Student: A phenylalanine sits on a strand of this target, a phage-related protein, with acidic residues nearby. Facing it is a 69-residue minibinder that uses two helices.

The target's sequence: MVEKFLYPCVITEDDGVFYVNFPDFEACFTDGDTLDEALYNAKEVLTAVLLDMAEHGEAFPKVGKPTPENGGMVVYVDVVKSYVLAKASNQSVKKTLTVPKWLNDMATEKGLNFSQLLQKAIREELQV

The starting binder: SEKEAALAQLLRQQKIMATFRVGRATQKISDAAAEGDEKYLKEVTKKEMKRLKKMFKRNPEQTERFLAQ

Backbone model:
């Protein structure tokens, strides 16, 4: 079971645009040309704000229960907690790995940074 | 102080919002330019500039705090 942040956003439509606001935050909002785009963007901005708060050691807002206004829609948006908390950490962890000797010797001779290369490969696999 | 910390948090959130808004506008204009239809590109650019203007009007109280720094 994956623990998640879960915050409501209020979506309103004006002039063919879907506007999104997260009322539990001072400034967390976005928009989209379609509902799908608006919700995708909502997840991105919420994730960025939560990450910024975690990086600064700030308390996360209490989750409210906004009442829909005329023409408004309430949608709850989730963000994986472990992702945010892990990415906000500045701590490096040690991993013990084995590499074939011939490859290790060639990489060491060229002065390659194993940690940097591993991080790059992991980011590519995670598409981050 | 707590007031200074709250203001710093708000300014960081506003900066994040502005960064996303500009990035999205740039991407949509770039995608439209790649289509090669000058009329379409003008329409998309106008729409994205209107969205940028609305961003500053959406939270006038927060905008006033930022400008008064």
């Amino acid at each position: 079971m994956v623990e998640k942040f879960l915050y409501p956003c209020v979506i309103t439509e004006d002039d063919g645009v879907f506007y999104v606001n997260f009322p539990d935050f001072e400034a967390c909002f976005t928009d989209g040309d379609t509902l799908d785009e608006a919700l995708y963007n909502a997840k991105e901005v919420l994730t960025a704000v939560l990450l910024d708060m975690a990086e600064h050691g700030e308390a996360f807002p209490k989750v409210g229960k906004p009442t829909p206004e005329n023409g408004g829609m309430v949608v709850y948006v989730d963000v994986v907690k472990s992702y945010v908390l892990a990415k906000a950490s500045n701590q490096s962890v040690k991993k013990t790995l084995t590499v074939p000797k011939w490859l290790n010797d060639m990489a060491t001779e060229k002065g390659l940074n194993f940690s940097q290369l591993l991080q790059k490969a992991i980011r590519e696999e995670l598409q981050v | 102080s707590e007031k200074e910390a709250a203001l710093a948090q708000l300014l960081r959130q506003q900066k994040i919002m502005a960064t996303f808004r500009v990035g999205r506008a740039t991407q949509k204009i770039s995608d439209a330019a790649a289509e090669g239809d000058e009329k379409y590109l003008k329409e998309v650019t106008k729409k994205e500039m209107k969205r940028l203007k609305k961003m500053f009007k959406r939270n006038p109280e927060q905008t006033e705090r930022f400008l008064a720094q």

Tutor: All structures and binding changes here are computed, not measured. Each mutant carries a replacement in the binder and is compared with the parent sequence, the best design so far.

Student: The binder's K54, in helix 2, forms a salt bridge with target D14 and a hydrogen bond with Y19. True or false: K54W would boost affinity.

Tutor: False; predicted affinity stays about level, so the parent sequence stands. Tryptophan gives up both bonds but rests against target Y19 and F29. Aromatic contact may roughly repay the polar losses.

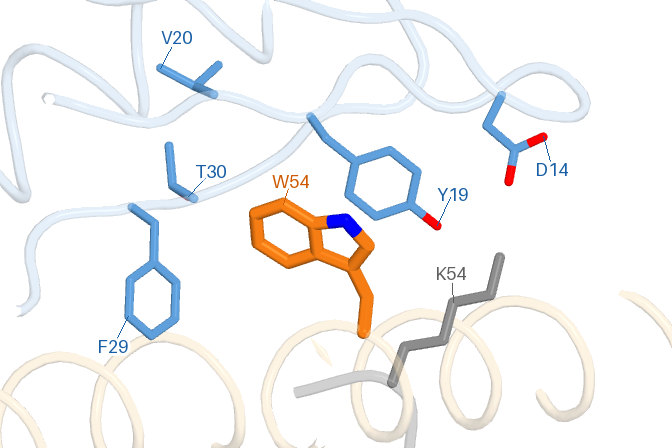
K54W near target D14, Y19 and F29, with the old side chain gray, the new one orange and target residues blue. The close-ups each come from a single predicted structure, whose polar contacts are dashed; the description keeps to bonds found in a majority of the models.

Student: Binder Q13, in helix 1, hydrogen-bonds to the backbone of target A27 and touches V49. Would Q13F compromise the binder's hold?

Tutor: Yes, severely, in the prediction. The ring reaches target F29 but loses glutamine's contacts, and binder L10 leaves target E26. This spot probably suits a slimmer side chain that can bond to the backbone.

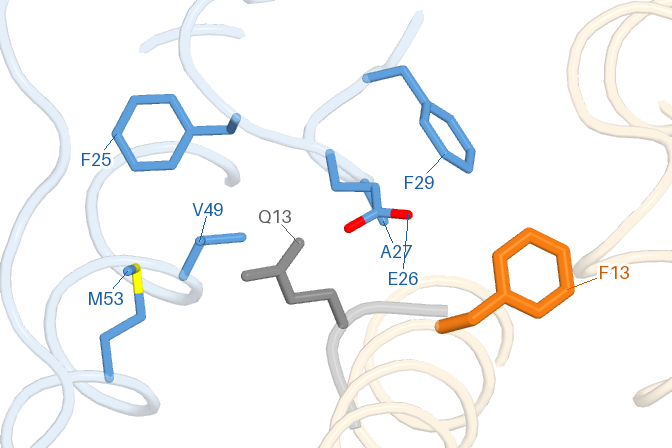
Q13F with target E26, A27, F29 and V49.

Student: Binder Q9, in helix 1, lies against target E58 and hydrogen-bonds to it. Explain what Q9N does to binding.

Tutor: It impairs predicted binding. Asparagine only grazes target M53 and E58. It offers the same amide on a chain one carbon shorter, apparently too short to keep the bond.

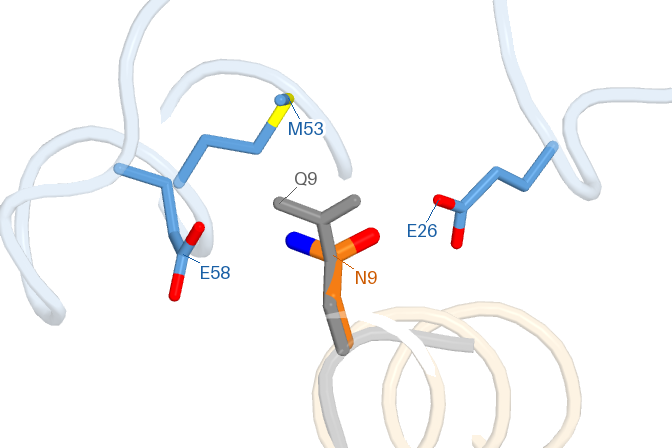
Q9N beside target M53 and E58.

Student: Binder R12, in helix 1, forms salt bridges with target D52 and E58 and leans on H56. True or false: R12T would raise affinity.

Tutor: False; predicted affinity drops sharply. Threonine scarcely reaches target D52. Short and neutral, it cannot bridge the acids, which likely explains the loss.

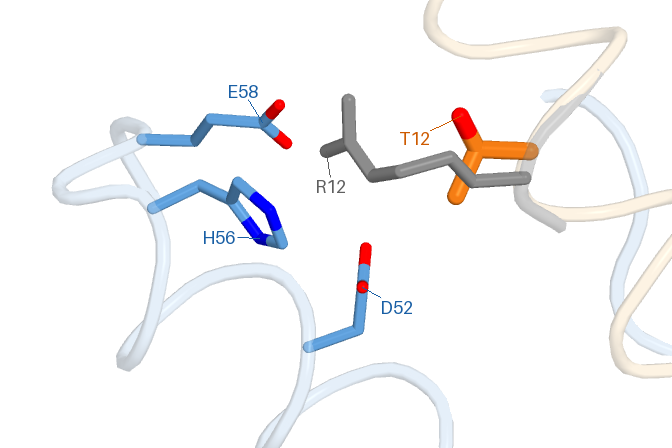
R12T facing target D52, H56 and E58.

Student: Further along helix 1, R24 pairs with target D31 and E37, bonds to the D31 backbone and touches N41. Would R24H weaken the hold?

Tutor: Unlikely; the modelled hold stays about the same. Histidine keeps the contact with target N41 and hydrogen-bonds to E44. Either that bond compensates, or arginine's salt bridges bring little net benefit here.

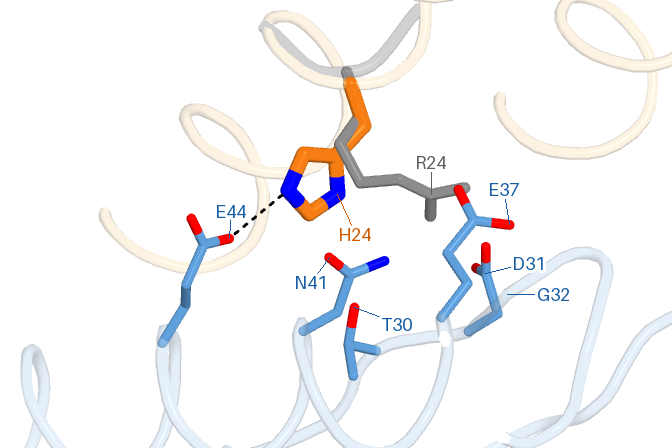
R24H among target D31, E37, N41 and E44.

Student: Binder M17, in the middle of helix 1, nestles among target A27, C28, F29 and V45. What does M17W do to binding?

Tutor: It greatly impairs predicted binding. Of those partners, tryptophan keeps only F29, and new contacts by neighbouring binder residues do not rescue the mutant. The rigid double ring is probably too big for this space.

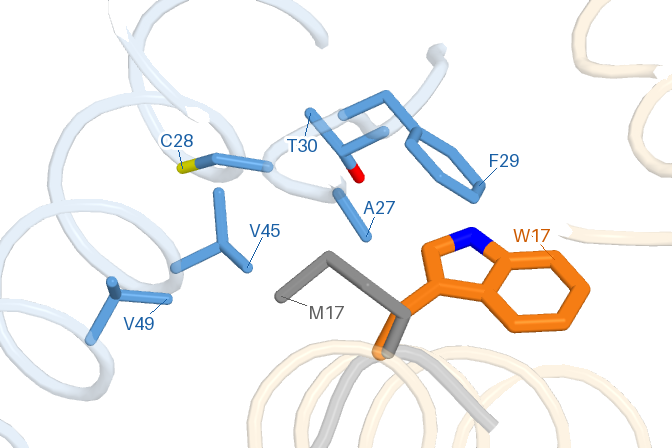
M17W with target A27, C28, F29 and V45.

Student: Binder R58, in helix 2, just brushes target Y19, V20 and F29. True or false: R58F would boost affinity.

Tutor: False; computed affinity hardly moves. The new ring settles against target F29, but an aromatic contact from this position seems to offer no advantage over arginine.

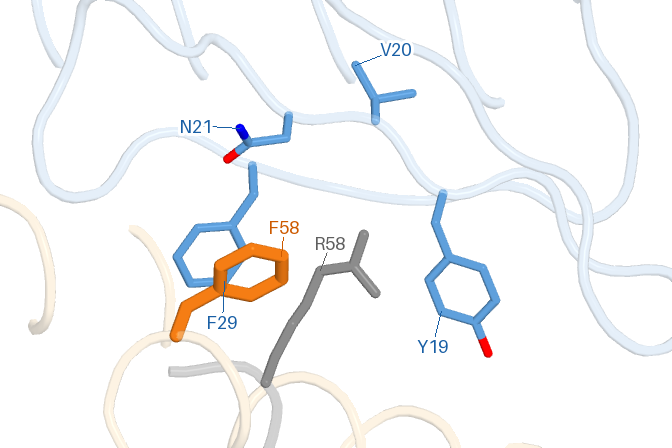
R58F near target Y19, V20 and F29.

Student: Binder R65, late in helix 2, has no lasting contact with the target. Would R65H compromise the hold?

Tutor: Unlikely; the hold is expected to stay much the same. Histidine finds no regular partner either, so the position presumably lies outside the working interface.

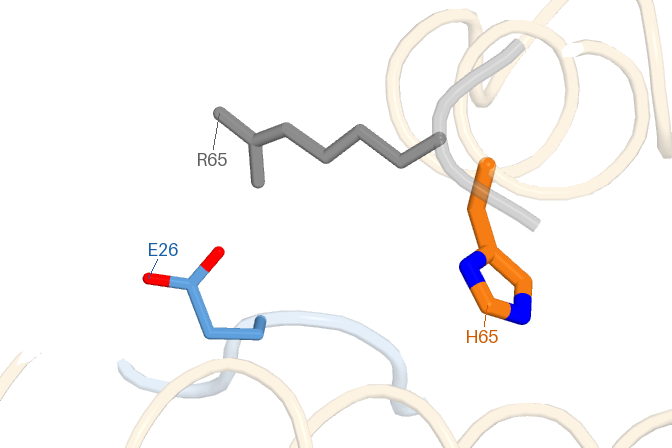
R65H shown with target E26.

Student: Binder K28, in helix 1, makes salt bridges with target D33 and E37. Explain how K28F affects binding.

Tutor: It severely impairs predicted binding. The mutant cannot be placed reliably on the target, so its contacts are unknown. A plausible cause is the exchange of a positive charge for an oily ring beside two acids.

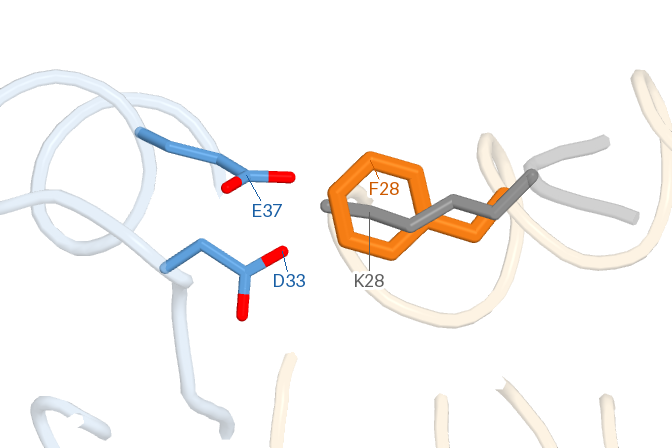
K28F, laid onto the parent sequence's pose, with target D33 and E37.

Student: Back to binder R24, with its links to target D31, E37 and N41. True or false: R24M would increase affinity.

Tutor: True, predicted affinity goes up, and this mutant becomes the parent sequence. Methionine retains only the contact with target N41, so the contacts do not explain the gain. Perhaps a flexible, neutral chain costs less to withdraw from water than arginine or the polar histidine.

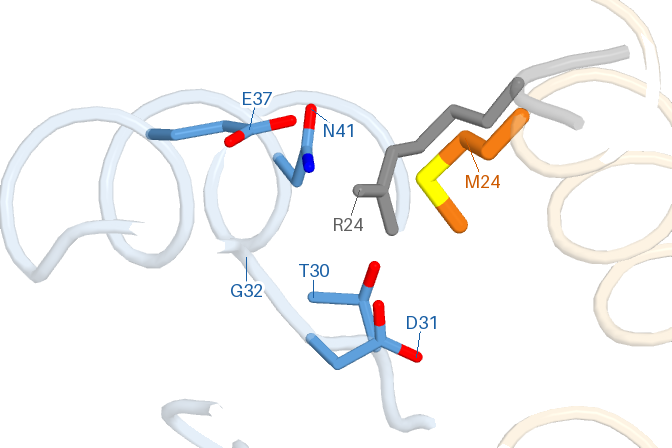
R24M among target D31, E37 and N41.

Student: In this new parent sequence, M17 still meets target A27, C28, F29 and V45. Would M17I loosen the hold?

Tutor: Unlikely; the predicted hold is about the same, and methionine stays. Isoleucine loses target A27 but keeps the others, suggesting that a compact hydrophobic side chain fits well enough.

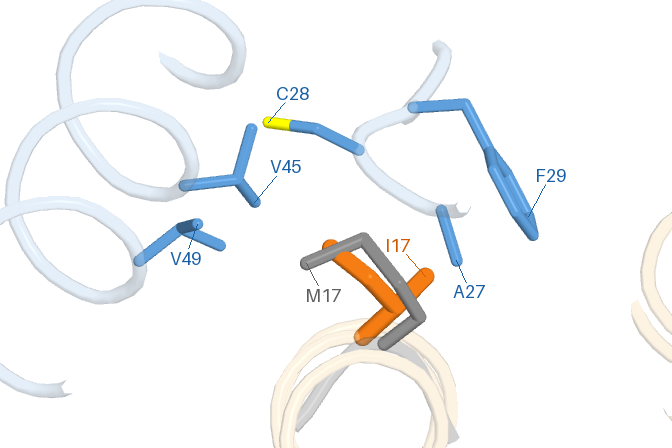
M17I beside target A27, C28, F29 and V45.

Student: Binder N59, in helix 2, makes only glancing contact with target F29. Explain what N59M does to binding.

Tutor: It enhances predicted binding, so N59M joins R24M in the parent sequence. Methionine now lies against target F29. Its longer, nonpolar chain probably suits the aromatic ring better than a short amide does.

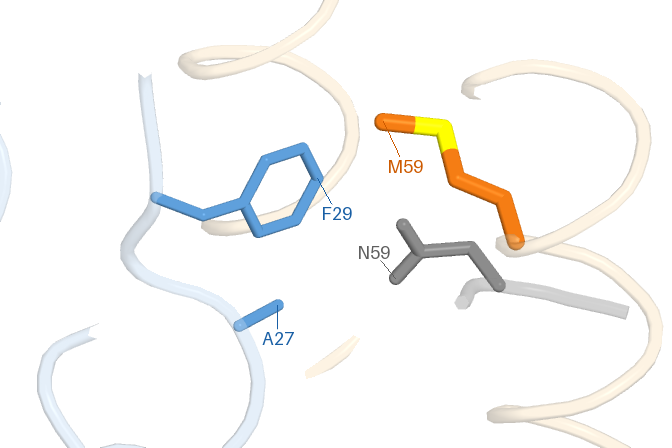
N59M near target A27 and F29.

Student: Binder R58 now hydrogen-bonds to target N21 and rests on F29. True or false: R58Q would boost affinity.

Tutor: False; modelled affinity stays roughly level, and arginine remains. Glutamine has no persistent target contact, which suggests that those interactions contribute little.

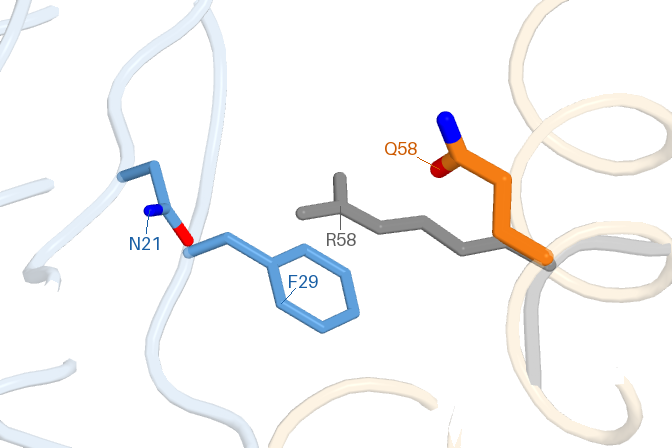
R58Q with target N21 and F29.

Student: With M59 in place, binder M17 still touches target A27, C28, F29 and V45. Would M17I compromise the hold in this setting?

Tutor: Unlikely; again the predicted hold barely changes, and the replacement is not kept. Isoleucine meets target C28, F29 and V45, while binder I16 gains contact with target V49. Small adjustments nearby may accommodate the branched shape.

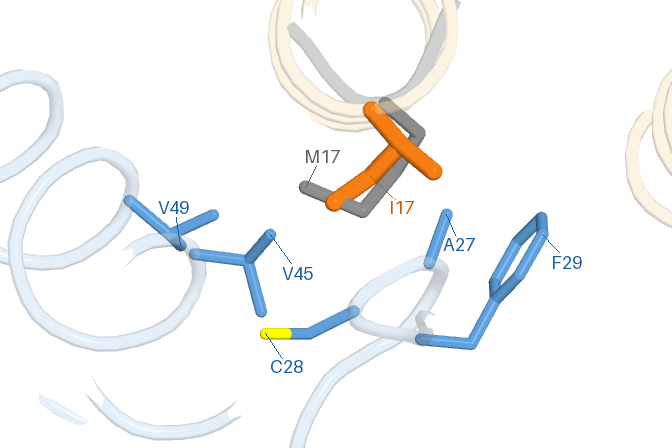
M17I with target C28, F29, V45 and V49.

Student: Binder R21, in helix 1, forms a salt bridge with target D31. What does R21E do to binding?

Tutor: It strongly impairs predicted binding. Glutamate puts a negative charge next to target D31, so attraction most likely turns into repulsion.

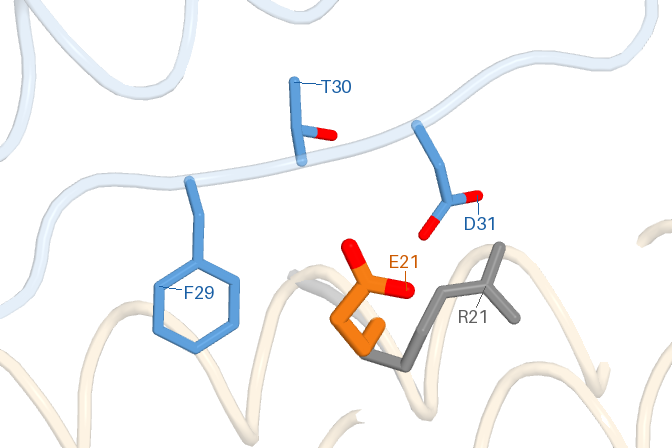
R21E facing target F29, T30 and D31.

Student: Binder R51, in helix 2, pairs with target D31 and D33 and lies along V17. True or false: R51F would raise affinity.

Tutor: False; computed affinity is about level. Phenylalanine sits against target V17, Y19 and D31. Arginine's salt bridges vanish, as does the one from binder K50 to target D15, but the ring's fit against the strands may offset that.

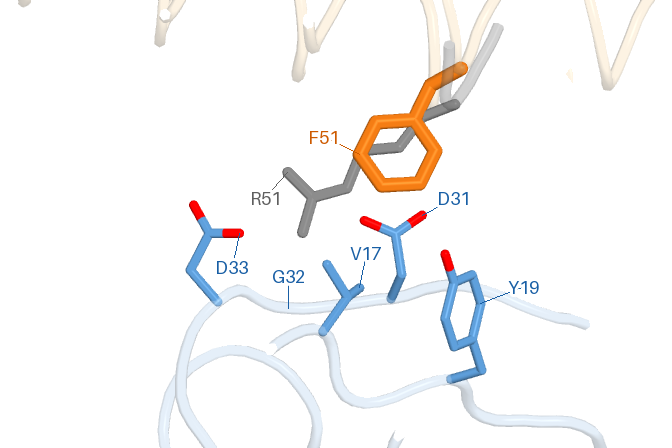
R51F among target V17, Y19, D31 and D33.

Student: Binder M59 rests against target F29. Would M59V weaken the hold?

Tutor: Unlikely; the predicted hold stays similar, though the parent sequence keeps methionine. Valine makes no stable target contact, so touching F29 cannot be the whole reason N59M helps. Replacing asparagine, which is polar and a poor helix former, may matter too.

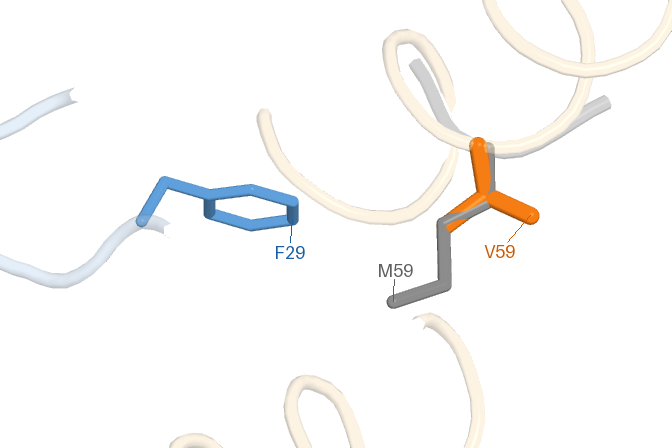
M59V beside target F29.

Student: Binder R12 bridges target D52 and E58, and now also hydrogen-bonds to H56. Explain what R12P does to binding.

Tutor: It impairs predicted binding by a wide margin. Proline hardly reaches target D52, and binder Q9 and L10 lose their contacts with target E58 and E26. Besides removing the charge, proline may distort this stretch of helix.

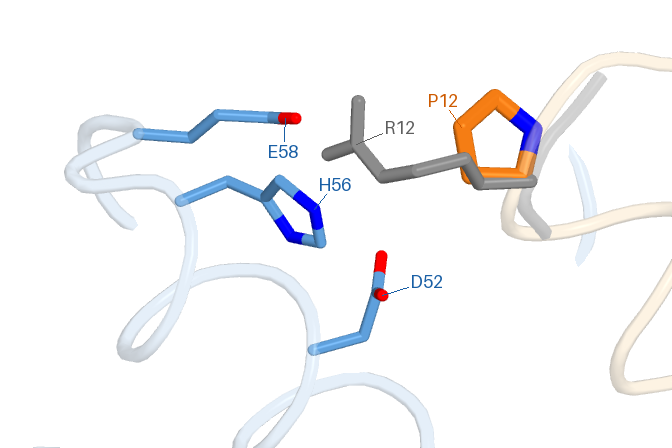
R12P with target D52, H56 and E58.

Student: Consider binder M17 again, amid target A27, C28, F29 and V45. True or false: M17T would boost affinity.

Tutor: False; predicted affinity stays about level. Threonine touches target F29 and hydrogen-bonds to the A27 backbone, perhaps making up for lost nonpolar contact. Taken with isoleucine and tryptophan, this suggests that size matters more here than strict hydrophobicity.

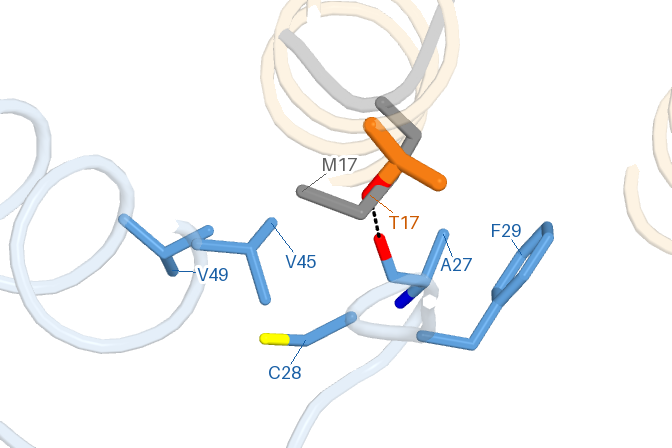
M17T near target A27, C28, F29 and V45.

Student: Which design comes out best overall?

Tutor: The one carrying R24M and N59M. Its predicted binding is far better than the starting binder's, and its interface is modelled with confidence.

Its sequence: SEKEAALAQLLRQQKIMATFRVGMATQKISDAAAEGDEKYLKEVTKKEMKRLKKMFKRMPEQTERFLAQ

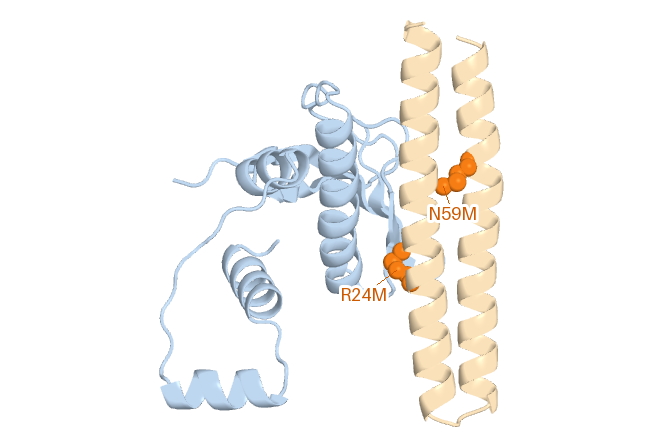
The final complex, with the target pale blue, the binder pale orange and the side chains from R24M and N59M as orange spheres.

Student: So what does this target want from a binder?

Tutor: The predictions favor a first helix that meets the target's acids with long, positive side chains: R12 for target D52 and E58, R21 for target D31, and K28 for target D33 and E37. They also favor glutamines at binder positions 9 and 13, reaching target E58 and the A27 backbone.

Beside target F29, binder position 17 suits a modest side chain, whether methionine, isoleucine or threonine. Binder F20 lies against the target's helix, though no mutant tests its worth. Methionine is favored at binder position 24, despite the salt bridges it gives up, and methionine or valine at 59. Elsewhere in helix 2, positions 51, 54, 58 and 65 tolerate the replacements tried without improving.

In the binder, the predictions argue against bulky rings at 13, 17 and 28, a shorter amide at 9, threonine or proline at 12, and a negative charge at 21.